The target is a TNF receptor-associated factor 2-like protein from Paramuricea clavata.

Target sequence: MCAKLYMNGDGFGKGSHLSLFFVVMKGDYDALQTWPLQKKITMMLLDQGNGDHMIDAFNSDPQSSSFQRPKSDMNIASGSPLFMPLGSLNNRQYIKDDVMFIKIIVD

Starting nanobody, numbered sequentially like the target: QVQLQESGGGLVQPGGSLRLSCAASGDISSIHYMGWYRQSPGKQRELVATILEGDRTQHVYSVKGRFTISRENAKNAWYLQMNSLKPEDTGVYYCHAELLDRGDSWGQGTQVTVSS

The two are predicted to dock like this:
């Protein structure tokens, strides 16, 4: 898997929001997995101050091609075009010393 | 390849409600996400709401709690239910499709006017 972060947004979030997406990637053990994936995806932008992280979570959609067995290197991304408004980036210490942290939990 | 047609706009008093519809035709299976934008006179077009996989929805703050995006798969139709309308909601509302190949399609727009 991988994550895609768009600092100026993507798709519906472009220009207004930070967008964050999860991508299923082709792997050597795909034949041993159960498809479509049925997982909970939690995506976090860490607050490096008081721990008031920005969190979005969703269950995988078994009807979506994003969660089927990959036929190419990467499936279509899924996630949150409107993960966080750009005007909110300064409300917490999401960026500290030009560094930010993204945490992805797949259950 | 995907054609979108909005309907349901009109004149309504403040506090009133409208339901916008977006009918899609053509290559429906190529649609990834759908959304609604609006454009007030003299302003840039702005996002209102989007509906994602699994019927997850996201709304901009200014309409959260008042507007609801939804879809009806049997009719290849998407809706924007607009409640508690305010004069600042006045504008042309556009349906927008983001396609799996990263292309997009826009409707022609439907006018919403909130005025006494």
């Amino acid at each position: 898997m991988c994550a895609k972060l768009y600092m100026n947004g993507d798709g519906f979030g472009k220009g207004s929001h930070l967008s964050l997406f999860f991508v299923v990637m082709k792997g050597d053990y795909d034949a041993l997995q159960t498809w479509p994936l049925q997982k909970k995806i939690t995506m976090m932008l860490l607050d490096q101050g008081n721990g008031d992280h920005m969190i979005d979570a969703f269950n995988s959609d078994p009807q979506s091609s994003s969660f089927q067995r990959p036929k190419s290197d990467m499936n279509i991304a899924s996630g949150s075009p409107l993960f966080m408004p750009l005007g909110s980036l300064n409300n917490r210490q999401y960026i500290k010393d030009d560094v930010m942290f993204i945490k992805i939990i797949v259950d | 390849q995907v054609q979108l047609q909005e309907s349901g706009g009109g004149l309504v008093q403040p506090g009133g409600s409208l339901r916008l519809s977006c009918a899609a035709s053509g290559d429906i299976s190529s649609i990834h996400y759908m959304g609604w934008y609006r454009q007030s006179p003299g302003k840039q077009r702005e996002l209102v709401a989007t509906i994602l996989e699994g019927d997850r929805t996201q709304h901009v703050y200014s309409v959260k709690g008042r507007f609801t995006i939804s879809r009806e798969n049997a009719k290849n139709a998407w809706y924007l239910q607009m409640n508690s309308l305010k004069p600042e909601d006045t504008g042309v509302y556009y349906c927008h499709a983001e396609l799996l190949d990263r292309g997009d399609s826009w409707g022609q727009g439907t006018q919403v006017t909130v005025s006494s």

All structures and outcomes here are computed predictions, not laboratory measurements.

## Mutant 1: Y33Q and G35A

In the binder's CDR1, Y33 rests against target F12 and P81, while G35 grazes F12. Is replacing both a predicted gain, loss or neutral change for binding?

Result: A loss. No reliable pose emerges, so contacts cannot show which replacement is responsible.

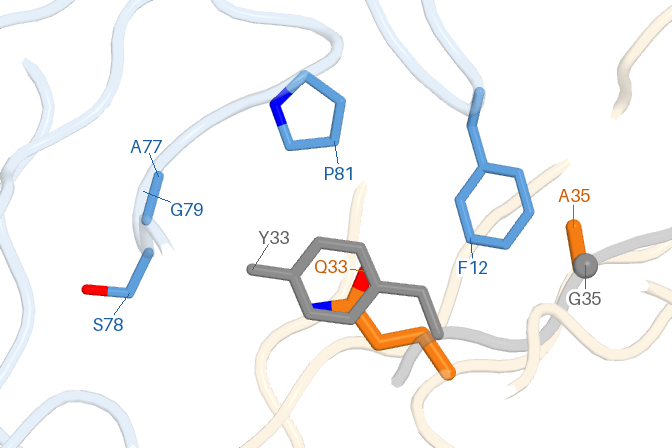
Y33Q and G35A near target F12 and P81, with old side chains gray, new ones orange and target residues blue. Here and below, any dashes link polar atoms that lie close in one sampled model; a bond that most other predictions lack is treated as absent in the text.

## Mutant 2: L52S and L100I

Binder L52 in CDR2 touches target P81, and L100 in CDR3 touches target I76. How do these replacements affect the computed favourability of binding?

Result: It drops sharply, and the binder's placement becomes uncertain. Serine may give up nonpolar contact, or isoleucine's branching may fit badly.

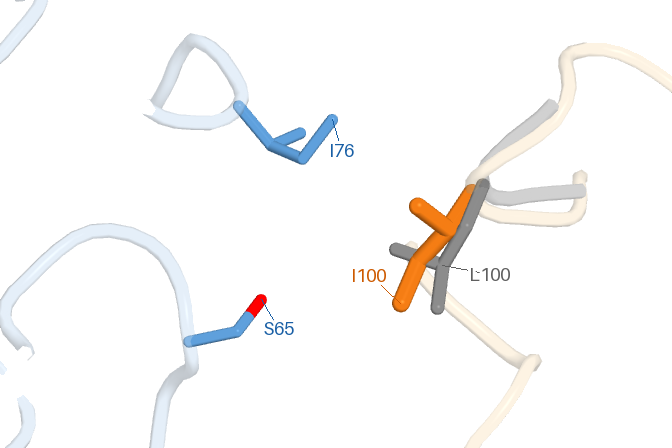
L100I beside target S65 and I76.

## Mutant 3: R56F and H96F

R56 in CDR2 lies against target F58 and hydrogen-bonds to the target's G79 backbone. H96 in CDR3 touches target F12. Is the predicted effect on affinity positive, negative or null?

Result: Negative, with no dependable pose. Phenylalanine cannot make arginine's hydrogen bond, which may contribute.

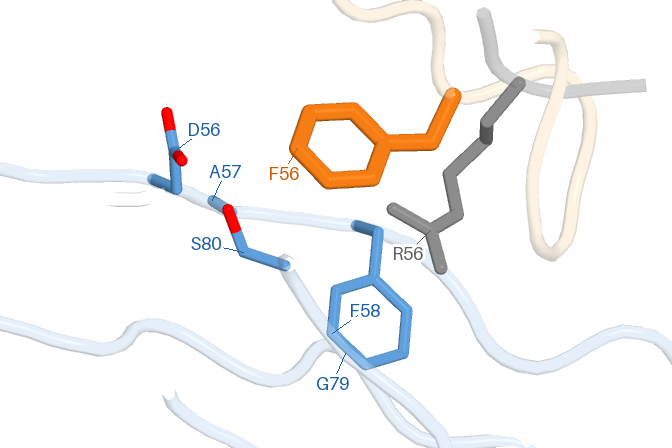
R56F near target F58 and G79.

## Mutant 4: T50Y and E98F

T50 in CDR2 and E98 in CDR3 both contact target F12, and E98 sits near the like-charged target D10. Would two aromatic replacements be predicted to improve the binder?

Result: Probably not; it looks far worse. No convincing complex forms in the prediction, perhaps because the rings crowd F12.

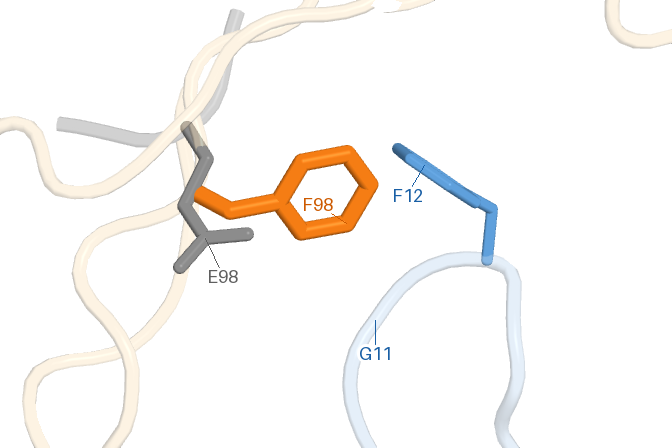
E98F beside target G11 and F12.

## Mutant 5: G54P and R56F

In CDR2, G54 hydrogen-bonds through its backbone to target D61, while R56 engages target F58 and G79. Briefly: these replacements and predicted binding?

Result: They impair it greatly, leaving the pose unresolved. Proline restricts the backbone and lacks an amide hydrogen, which could compound the loss of arginine.

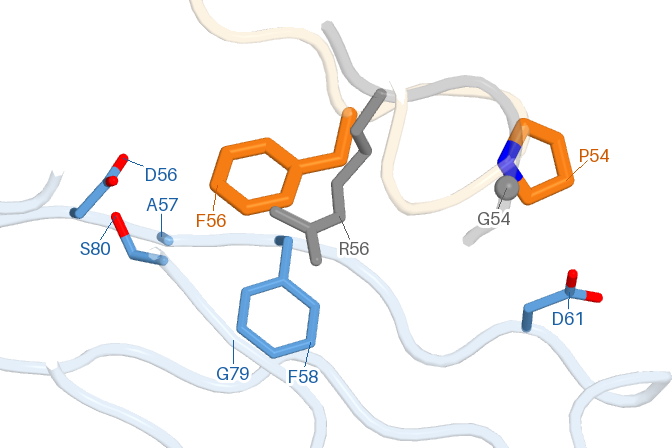
G54P and R56F near target F58, D61 and G79.

## Mutant 6: E53D

E53 in CDR2 contacts target D61 and S78, hydrogen-bonding to the latter. Might the shorter aspartate be expected to bind more poorly?

Result: No; it should bind better, and E53D joins the baseline. D53 keeps the S78 bond but no longer presses on D61, plausibly easing repulsion between the acids. Binder R56 gains a hydrogen bond to S78, and binder Q58 settles against target S80.

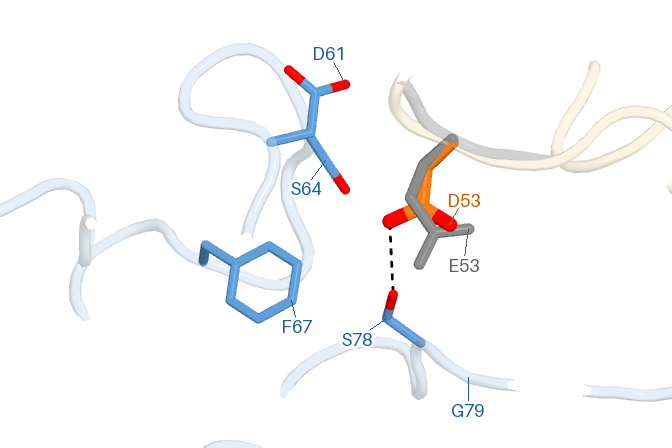
E53D near target D61 and S78.

## Mutant 7: R56F and H96R

Binder R56 now engages target F58, S78 and G79, while H96 touches target F12. Do the predictions label this pair a gain, loss or neutral?

Result: A loss. R96 still touches F12. F56 lies against target D56, F58 and S80 but loses the hydrogen bonds, a plausible cost, though H96R may contribute.

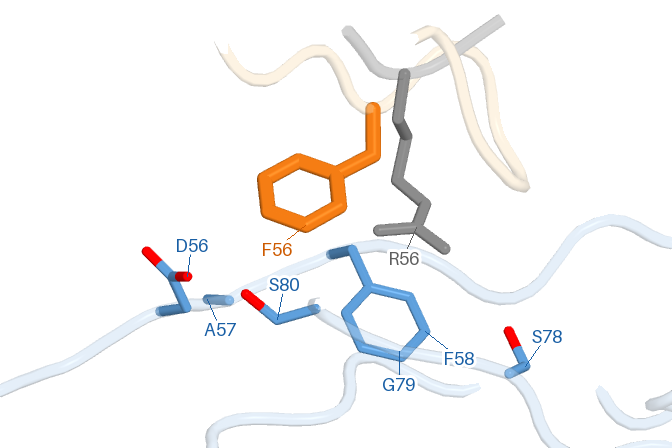
R56F near target D56, F58 and S80.

## Mutant 8: Y33S

The ring of binder Y33 contacts target F12 and P81. What does serine do to the modelled favourability of binding?

Result: It goes down. S33 retains F12 but loses P81, and binder H96 also slips off F12. A small side chain probably leaves this patch underfilled.

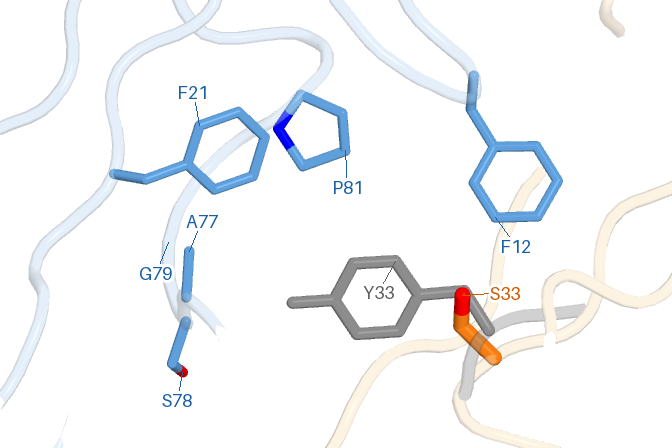
Y33S near target F12 and P81.

## Mutant 9: G54N and R102Y

Binder G54 makes a backbone bond to target D61, and R102 in CDR3 forms a salt bridge with target D10. Is the expected effect on affinity positive, negative or null?

Result: Negative. N54 keeps its bond and adds others to the target backbone at N59 and S60, while Y102 only brushes target I76. Losing the salt bridge and the bond from binder R56 to target S78 may outweigh those additions.

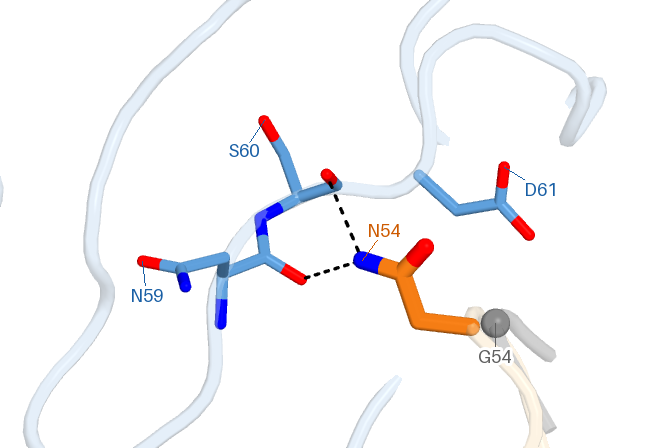
G54N beside target N59, S60 and D61.

## Mutant 10: T50V and H96K

Binder T50 and H96 both lean on target F12. Would valine and lysine make a better predicted binder?

Result: Probably, yes, and both enter the baseline. Each still contacts F12. Binder Y33 loses target P81, while binder E98 no longer sits close to target D10. Valine's nonpolar surface may suit F12, and separating the acids may help, but neither replacement is tested alone.

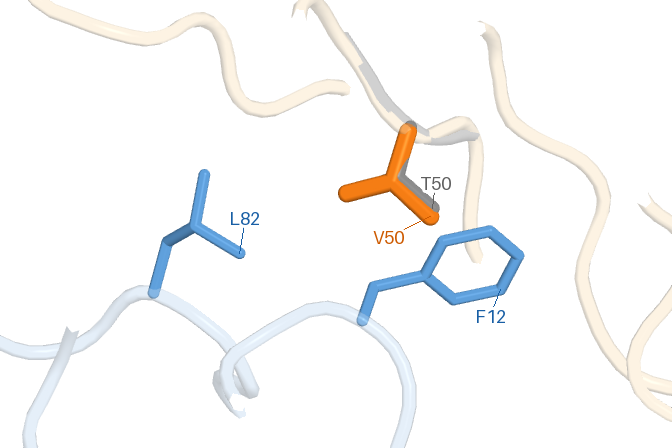
T50V near target F12 and L82.

## Mutant 11: Y33L and E98K

Binder Y33 and E98 each touch target F12. In short, what do leucine and lysine do to predicted binding?

Result: They impair it. Both still reach F12, but binder H32 loses target I76, and the salt bridge from binder R102 to target D10 disappears. Those indirect losses may explain the decline.

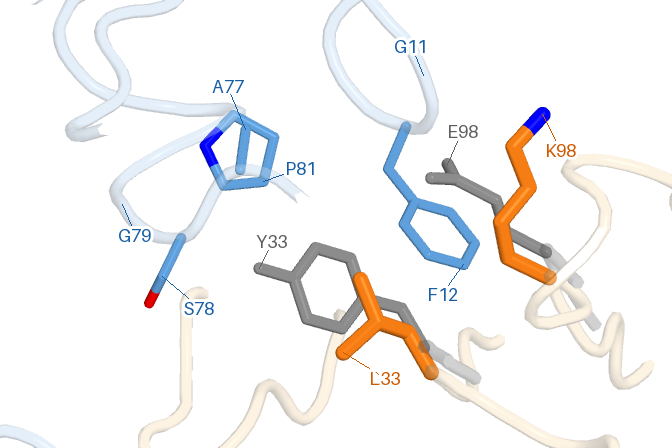
Y33L and E98K near target G11 and F12.

## Mutant 12: G35F

Binder G35 makes only glancing contact with target F12. Should we expect poorer binding with phenylalanine here?

Result: Yes, much poorer, and no reliable pose is found. There is probably no room for a ring among the binder residues surrounding F12.

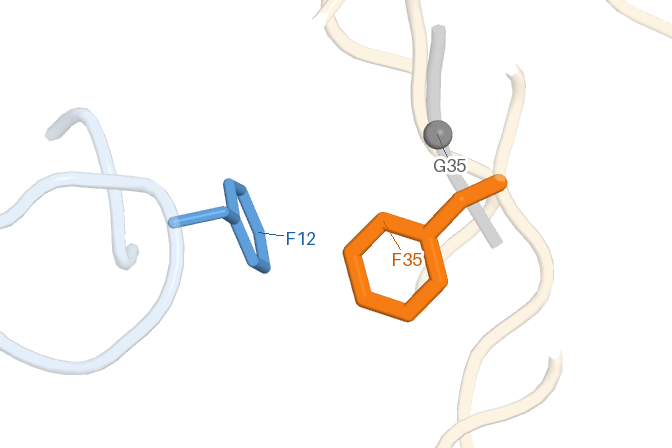
G35F beside target F12.

## Mutant 13: G35F and G54A

Binder G35 skims target F12, and the G54 backbone bonds to target D61. Is replacing both glycines a computed gain, loss or neutral change?

Result: A large loss, with the placement again uncertain. G35F does this by itself, so we learn little about G54A.

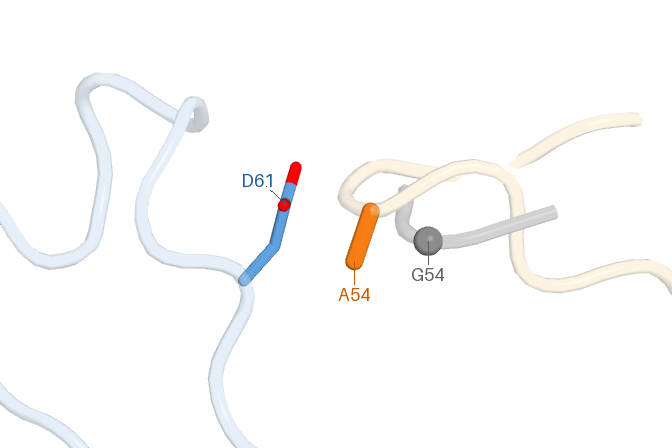
G54A beside target D61.

## Mutant 14: R56S

Binder R56 rests on target F58 and hydrogen-bonds to target S78 and the G79 backbone. How does the predicted favourability of binding respond to serine?

Result: It falls steeply. S56 makes no lasting target contact, and binder D53 and G54 lose their bonds to target S78 and D61. Arginine's long reach seems to anchor CDR2.

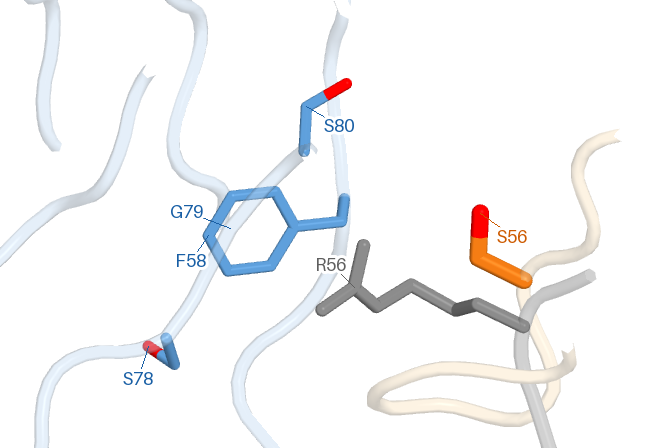
R56S near target F58, S78 and G79.

## Mutant 15: S29D and Y33W

In CDR1, S29 has no persistent target contact, and Y33 touches only target F12. Is the modelled effect on affinity positive, negative or null?

Result: Positive, and the baseline takes both replacements. D29 stays out of contact, while W33 spans target F12, F21, S78 and P81. The larger ring system probably fills this mostly nonpolar patch better.

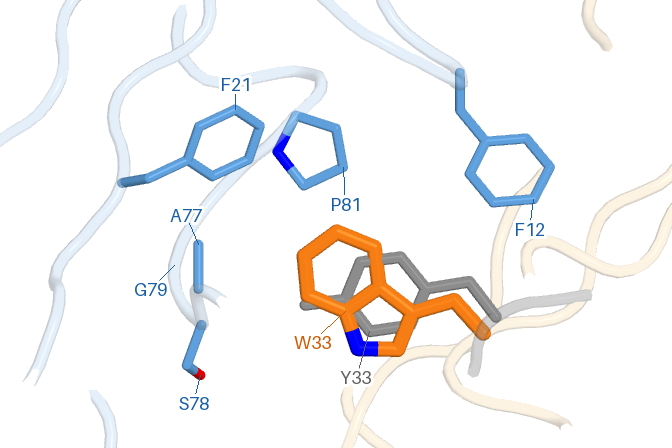
Y33W among target F12, F21, S78 and P81.

## Mutant 16: E98I

Binder E98 lies against target F12. Is nonpolar isoleucine expected to make the binder better?

Result: Probably not; it looks worse. I98 keeps F12 and adds target G11, so the contacts do not explain the decline.

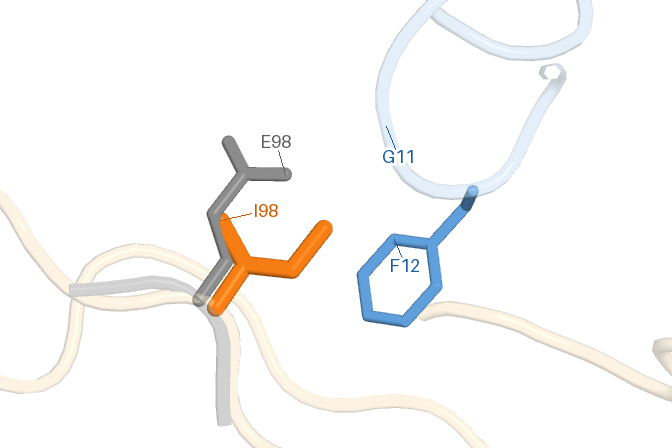
E98I beside target G11 and F12.

## Mutant 17: W33Y

Binder W33 covers target F12, F21, S78 and P81. Briefly: a return to tyrosine and predicted binding?

Result: It impairs it. Y33 touches F12 and P81 but misses F21 and S78. Since binder D29 stays in place, this isolates tryptophan's advantage, probably its broader coverage.

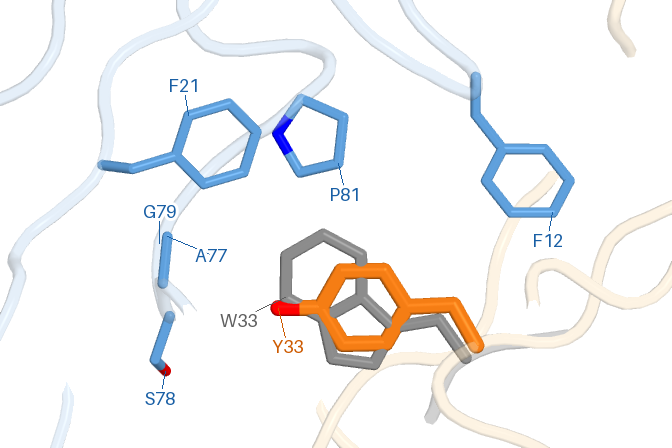
W33Y among target F12, F21, S78 and P81.

## What the target wants

The best design is mutant 15, carrying S29D, Y33W, T50V, E53D and H96K. It is predicted to bind far better than the start, with a confidently modelled interface.

Final sequence: QVQLQESGGGLVQPGGSLRLSCAASGDIDSIHWMGWYRQSPGKQRELVAVILDGDRTQHVYSVKGRFTISRENAKNAWYLQMNSLKPEDTGVYYCKAELLDRGDSWGQGTQVTVSS

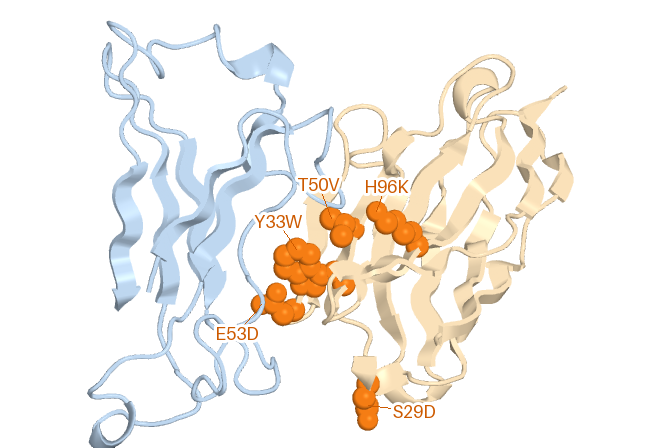
The final complex, with the target pale blue, the binder pale orange and changed side chains as orange spheres.

The predictions favor a close, largely nonpolar fit around target F12, supplied by binder W33, Y37, L47, V50, K96 and E98. Position 33 does best with a large aromatic that also reaches target F21 and P81. Binder L52 adds contact with P81, while H32 and L100 cover target I76.

They also favor a polar network in CDR2: a short acid at 53 for target S78, glycine at 54 for target D61, and arginine at 56 for target F58, S78 and G79. Binder Q58 hydrogen-bonds to target S80 and the L82 backbone. In CDR3, the best design retains R102 paired with target D10.

The changes to avoid, by these predictions, are bulk at binder position 35, smaller side chains at 33, and giving up R56. Extra contact is no guarantee either, since isoleucine at 98 touches more of the target than glutamate yet fares worse.